User: Which surface of the target does this nanobody cover? The target is tRNA 2-thiouridine synthesizing protein B from Thiopseudomonas alkaliphila.

Target: MNQNLPATLHVVATSPYSQQELALCLMAYAATDQLLLVGDAVYGLVQLSGVLSQIAHAGQLYALEEDLQARNIHLPAGVKAINYVGFVELSIQAQRVCTW

Starting nanobody: QVQLAESGGGLVQAGGSLRLSCAASGRNSNLDGAGWFRQAPGKERDFVAGILDSGTSAYYADSVKGRFTITRDNYKNTLYLQMDSLKPEDTAVYYCKGLRLIGGGYSIYEVWGQGTLVTVSS

In silico complex, binder last:
Amino acid sequence: MNQNLPATLHVVATSPYSQQELALCLMAYAATDQLLLVGDAVYGLVQLSGVLSQIAHAGQLYALEEDLQARNIHLPAGVKAINYVGFVELSIQAQRVCTW
Amino acid sequence: QVQLAESGGGLVQAGGSLRLSCAASGRNSNLDGAGWFRQAPGKERDFVAGILDSGTSAYYADSVKGRFTITRDNYKNTLYLQMDSLKPEDTAVYYCKGLRLIGGGYSIYEVWGQGTLVTVSS
Repeated sequence: MNQNLPATLHVVATSPYSQQELALCLMAYAATDQLLLVGDAVYGLVQLSGVLSQIAHAGQLYALEEDLQARNIHLPAGVKAINYVGFVELSIQAQRVCTW
Repeated sequence: QVQLAESGGGLVQAGGSLRLSCAASGRNSNLDGAGWFRQAPGKERDFVAGILDSGTSAYYADSVKGRFTITRDNYKNTLYLQMDSLKPEDTAVYYCKGLRLIGGGYSIYEVWGQGTLVTVSS
């Protein structure tokens, strides 16, 4: 089994319904990257589709557990809920962290 | 603005040991997590070991597990990497990486040291 560490961890904090950051992130997203949704960006999971669904299927899509609970958003299949410990772990292991 | 300074690199025979240090200084030098990466010539920078601010959880790349130990002295604000049973394939520039979470936990600052060379001869 060939396992590679992610090249970039993308962190998006703004709602895709009011801001462009998630869309811009997805345009820059590489196959070896990982994506973490925090804050209002978790609203992108209400109707998971398109590139986000593909990232989730690849096991590369994360959401901050605290932010899901605060907004009463159900975790879709394929998306990984993590806490702040997990956030720091992902960030340490990534070659770079890009906050949108 | 936090700054990281690595030290402890050098030339060592295969089977030998080295200890790397990474001192954090400057404003906002409290880190939420820290780790070590290494880069051999012509290769991508690879993760080696990481440790959380809590100081009790450490994790390692498979290639170094059982041989390397990461520790952190929060009092001295210094990260250590003890490298035992060194092999020629461990030859690389080793970089210290630090992270701070700012702004309610969504803003990330990552900082890198300038690197320290470790050469393992056969």

Expert: It covers a helix and strand near the target's C-terminus, plus neighboring loops. The binder's CDR3 runs from the helix at Phe87 to Ile92, along the strand at Val97, and out to Asp67. CDR2 meets the same helix, while framework residues lie against Gln93 to Gln95. Numbering is sequential along each chain, not an antibody scheme. All structures and binding effects here are computed, not measured.

User: How would L99F with Y106V, both in CDR3, change engagement with the target?

Expert: They greatly weaken predicted engagement. In the baseline, the best design so far, Leu99 rests on the target's Ser91 and Ile92, while Tyr106 lies against Val38 and Gly39 and hydrogen-bonds to Asp67. The variant has no reliable pose. Valine cannot make that bond and phenylalanine adds bulk, so either could be responsible.

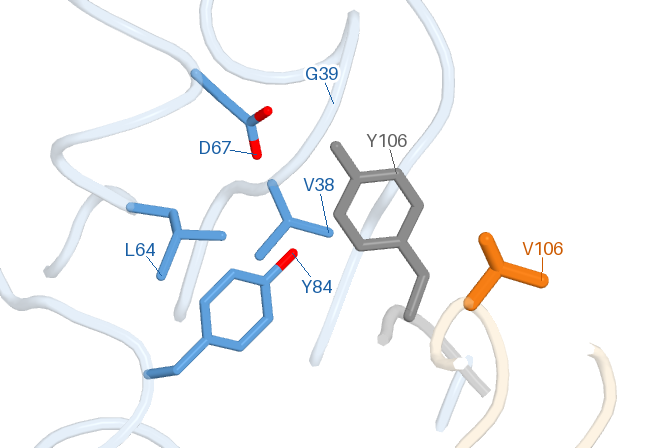
Y106V laid onto the baseline pose near target Val38, Gly39 and Asp67, with the old side chain gray, the new one orange and target residues blue. Throughout, dashed lines are the polar contacts of just the one model drawn; the text goes by what most predictions agree on, which may be fewer bonds.

User: Describe the change in predicted affinity from Y106F alone.

Expert: Predicted affinity falls, and the binder's placement becomes uncertain. Phenylalanine keeps the ring but lacks the hydroxyl, which suggests that the hydrogen bond to the target's Asp67 matters beyond the ring's packing.

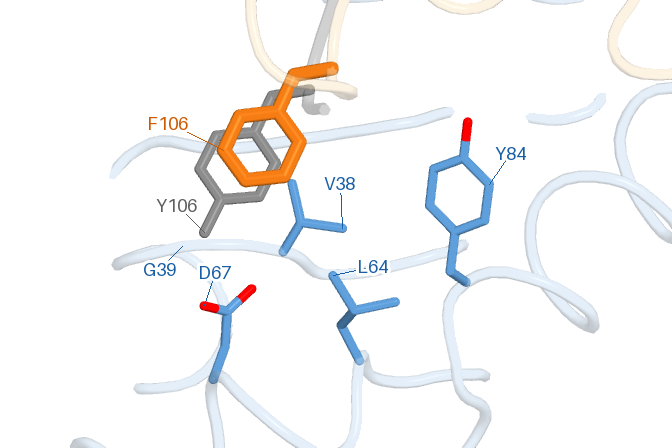
Y106F beside target Val38, Gly39 and Asp67.

User: Where does K97S with L99Y stand relative to the baseline?

Expert: Far behind in predicted binding, with no dependable pose. The binder's Lys97 hydrogen-bonds to the backbone of the target's Ser91, Ile92 and Ala94, where a helix ends and exposed carbonyls suit a positive charge. Serine is probably too short to reach, and tyrosine may crowd the helix, but the effects cannot be separated.

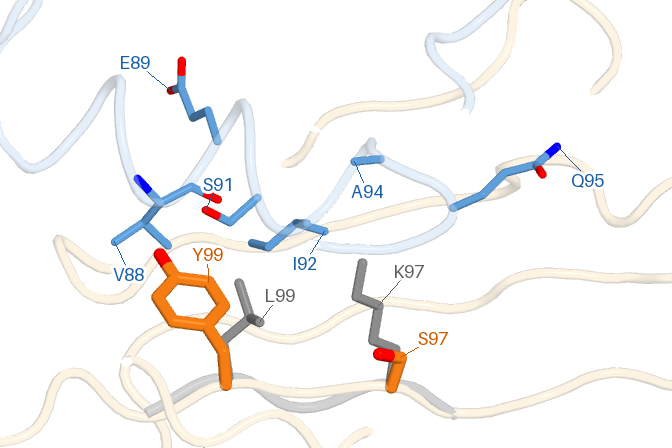
K97S and L99Y laid onto the baseline pose near target Ser91, Ile92 and Ala94.

User: Rank E110S against the baseline: which binds more strongly?

Expert: The baseline, by a wide predicted margin. Glu110 in CDR3 lies along the target's Arg96 and Val97 and hydrogen-bonds to the Val97 backbone. The serine variant settles into no clear pose. Its short, neutral side chain probably cannot reach the strand or complement the nearby arginine.

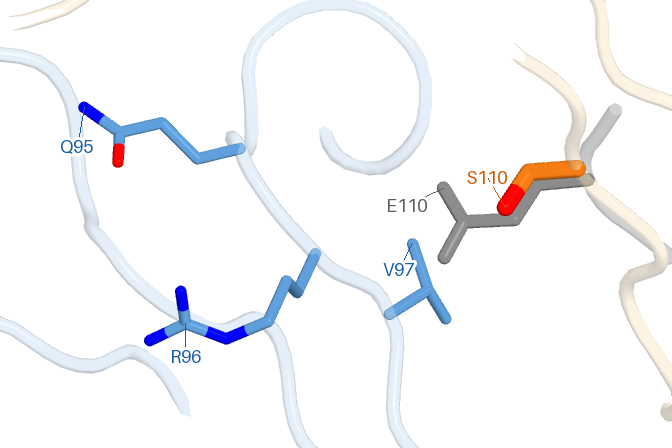
E110S near target Gln95, Arg96 and Val97.

User: Is E110L worth pursuing for binding?

Expert: No, it is predicted to bind much worse, and it cannot be placed with confidence. Leucine restores bulk but offers no hydrogen-bond acceptor to the target's Val97. Together with the serine result, this points to a need for both reach and polarity.

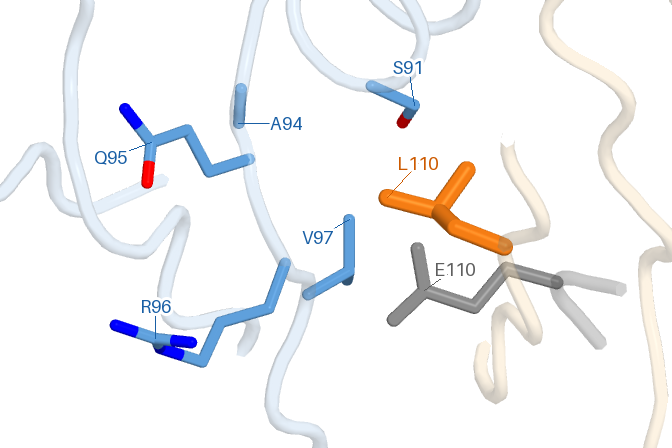
E110L near target Gln95, Arg96 and Val97.

User: What would Y59M with L99F do to engagement?

Expert: Modelled engagement weakens sharply, leaving no trustworthy pose. Tyr59 in CDR2 rests on the target's Glu89, and methionine trades its flat ring for a flexible chain. This is another setback involving an aromatic residue at binder position 99, though always alongside a second mutation.

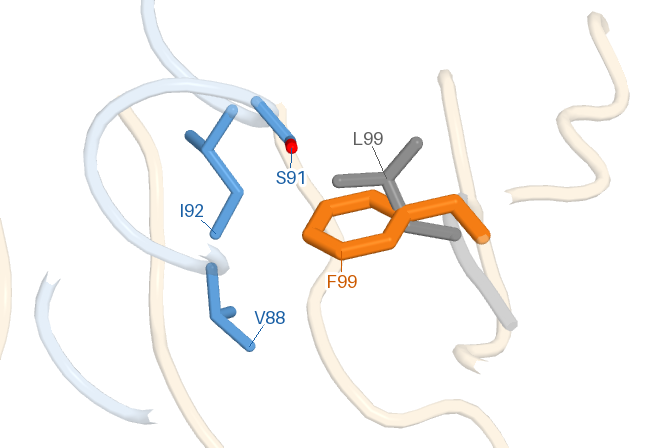
L99F near target Val88, Ser91 and Ile92.

User: How does predicted affinity respond to Y106S with I108T?

Expert: It drops, and the pose is unresolved. Serine has a hydroxyl but lacks tyrosine's reach toward the target's Asp67. In CDR3, Ile108 sits against the target's Phe87 and Val97, where threonine would put a polar group on a hydrophobic patch. Either change could be costly.

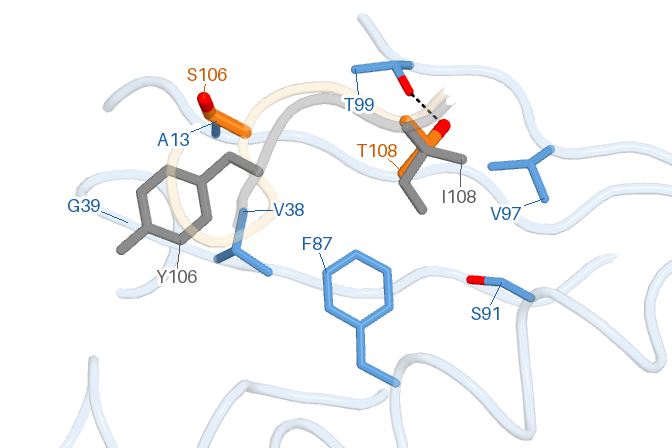
Y106S and I108T near target Val38, Gly39, Phe87 and Val97.

User: Where does K97H with I108V place against the baseline?

Expert: About level in predicted binding, but in a different pose. His97 touches the target's Val88 instead of making lysine's backbone hydrogen bonds, and Val108 meets Ser91 and Val97 instead of Phe87 and Val97. Because the binder shifts, this says little about either mutation in the original pose. Neither is kept.

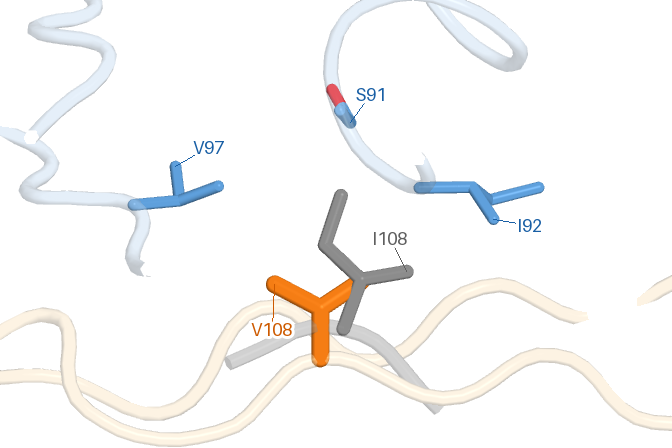
I108V near target Ser91, Ile92 and Val97, with the old binder laid onto the new pose.

User: Which binds more strongly, the baseline or G33E with E110I?

Expert: The baseline is predicted to be far stronger, and the variant has no convincing pose. Gly33 in CDR1 only grazes the target's Val88 and Ile92, so glutamate would bring bulk and charge near hydrophobic side chains. Isoleucine also gives up Glu110's bond to the target strand, which could be enough, judging by the other replacements there.

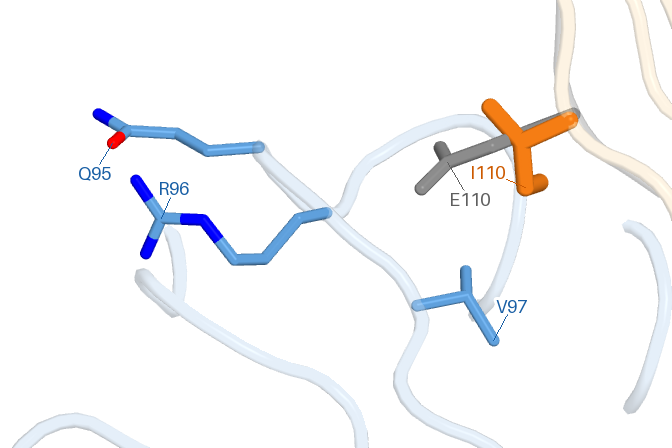
E110I laid onto the baseline pose near target Gln95, Arg96 and Val97.

User: Does L52I, in CDR2, merit pursuing?

Expert: Not for binding, which is predicted to stay about the same. Leu52 touches the target's Val88 and Glu89, whereas isoleucine keeps only Glu89. The binder's Tyr106 also loses its packing against Asp67. The position seems to tolerate different branching, and leucine stays.

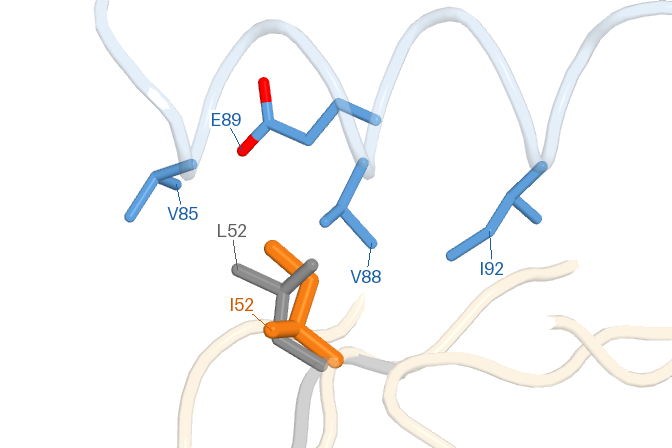
L52I near target Val85, Val88 and Glu89.

User: How would G55S alter engagement?

Expert: It weakens predicted engagement and leaves the pose in doubt. Gly55 has no consistent contact with the target, so contacts do not explain this. Glycine may allow a CDR2 backbone shape that serine disfavors.

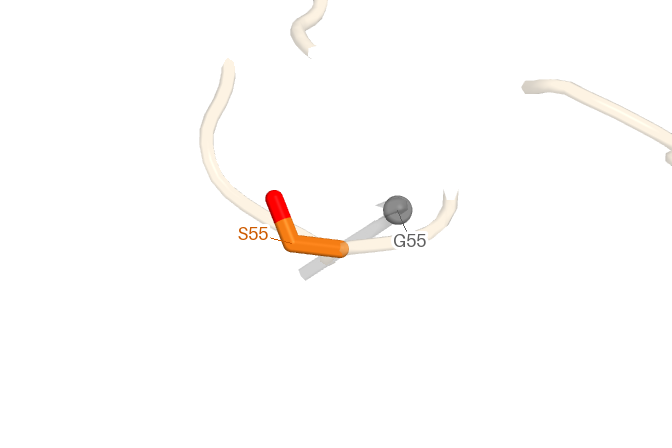
G55S, with no target residue close enough to be drawn.

User: Describe what Y59F does to predicted affinity.

Expert: Predicted affinity rises, and this design becomes the baseline. Phe59 keeps the contact with the target's Glu89 and adds Ile92 and Gln93. Elsewhere, the binder's Lys97 gains packing on Ile92, while its Leu101 loses contact with Val88. Without the hydroxyl, the ring may settle more easily against the helix. Unlike Tyr106, this tyrosine had no hydrogen bond with the target to lose.

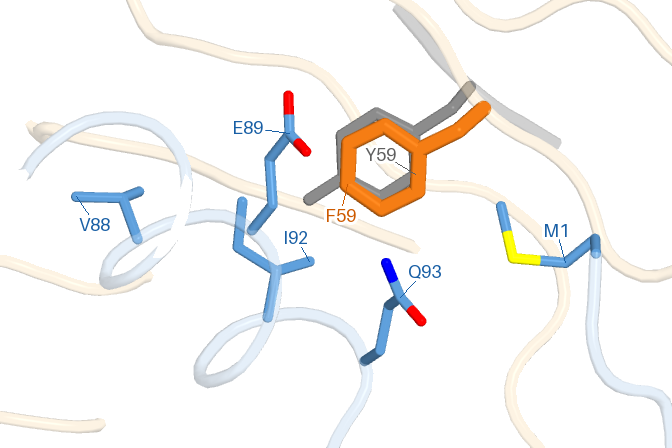
Y59F near target Glu89, Ile92 and Gln93.

User: Where does L99I with I108V stand against that baseline?

Expert: Far ahead in predicted binding, so both mutations carry forward. Their partners are unchanged: Ile99 meets the target's Ser91 and Ile92, and Val108 meets Phe87 and Val97. Around them, the binder's Leu101 regains Val88 and its Tyr106 reaches Ala13, although Tyr106 loses a hydrogen bond to the Gly39 backbone and Glu110 loses packing on Val97. These compact, beta-branched side chains may seat CDR3 better, but neither can be credited alone.

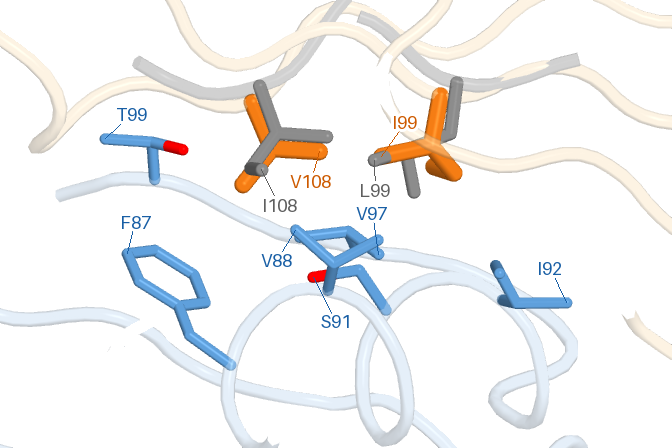
L99I and I108V near target Phe87, Ser91, Ile92 and Val97.

User: How does S107F, in CDR3, rank against the baseline?

Expert: They look equivalent in predicted strength. Ser107 only brushes the target's Thr99, while phenylalanine lies against it, and the binder's Leu52 picks up contact with Glu89. A ring evidently fits, but the added contact brings no clear benefit, so it is not kept.

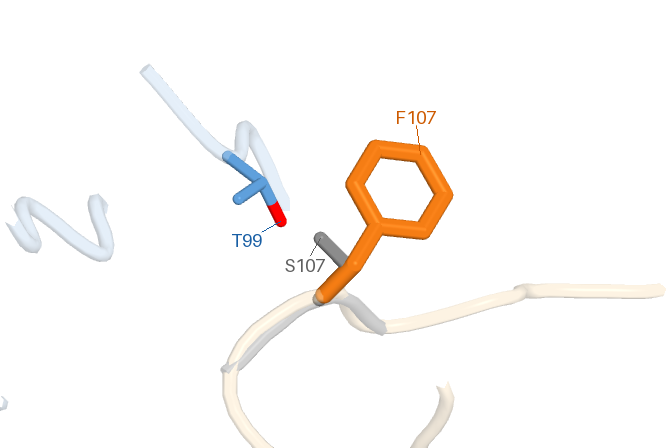
S107F beside target Thr99.

User: Is I99F worth taking further?

Expert: No, its predicted binding is much worse. Phe99 touches the target's Val88 and Ser91 but no longer Ile92. The binder's Glu110 regains packing on Val97, yet Lys97 loses its packing on Ile92, Leu101 on Val88, and Tyr106 on Asp67. This mutation isolates position 99 and suggests that a ring there unseats the surrounding loop, consistent with the earlier aromatic variants.

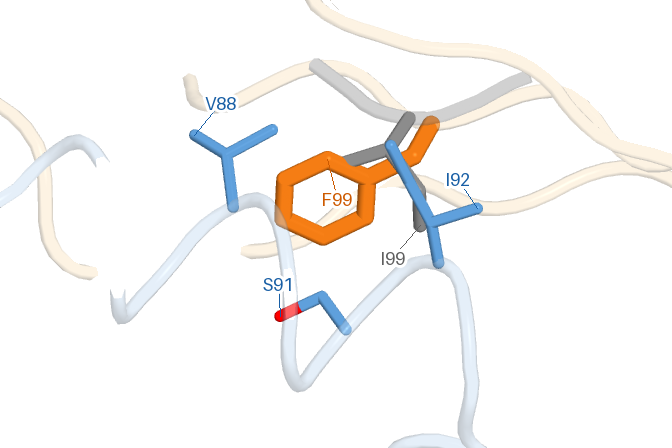
I99F near target Val88, Ser91 and Ile92.

User: How would S29T with S107Y change engagement?

Expert: They strengthen predicted engagement, and both are kept. Tyr107 rests on the target's Thr99, which serine hardly reached, and the binder's Glu110 recovers packing on Val97. Position 29 in CDR1 has no steady target contact as serine or threonine. Since phenylalanine at 107 made little difference, the gain may involve tyrosine's hydroxyl or an indirect effect of Thr29; the contacts do not settle it.

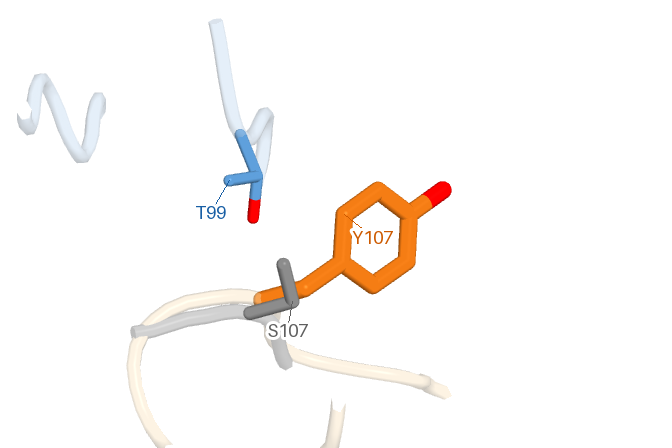
S107Y beside target Thr99.

User: Which design is best overall?

Expert: That one, carrying S29T, Y59F, L99I, S107Y and I108V. It is predicted to bind far better than the starting nanobody, with a confidently modelled interface.

Final nanobody: QVQLAESGGGLVQAGGSLRLSCAASGRNTNLDGAGWFRQAPGKERDFVAGILDSGTSAFYADSVKGRFTITRDNYKNTLYLQMDSLKPEDTAVYYCKGIRLIGGGYYVYEVWGQGTLVTVSS

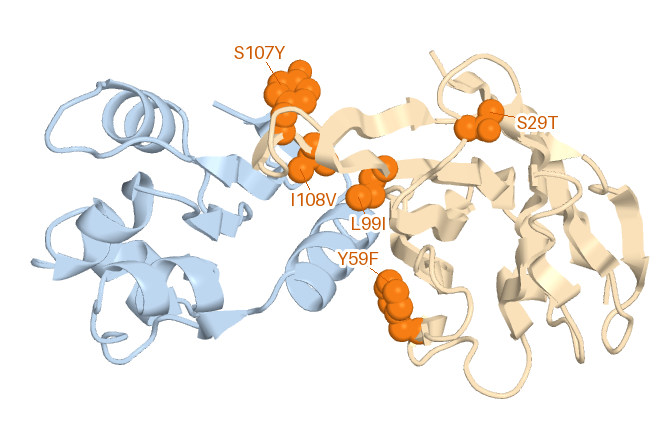
The final complex, with the target pale blue, the binder pale orange and side chains that differ from the start as orange spheres.

User: What does this target want from a binder?

Expert: The predictions favor close hydrophobic packing framed by well-placed polar groups. Against the target's Phe87, Val88, Ser91 and Val97, they favor aliphatic side chains, with the binder's Ile99 and Val108 the best pair tried and Leu101 alongside. Phe59 suits the helix at Glu89, Ile92 and Gln93. Tyr107 fits by Thr99, though its own contribution is uncertain.

The favored polar anchors are the binder's Tyr106, reaching the target's Asp67, and Glu110, bonding to the Val97 backbone. In this pose, the binder's Lys97 also caps the helix end, while framework Phe37, Arg45 and Phe47 cover the target's Ile92 to Gln95, though those framework positions are untested.

The predictions argue against an aromatic residue at binder position 99, removing the hydroxyl at 106, a short or hydrophobic replacement at 110, and serine in place of Gly55.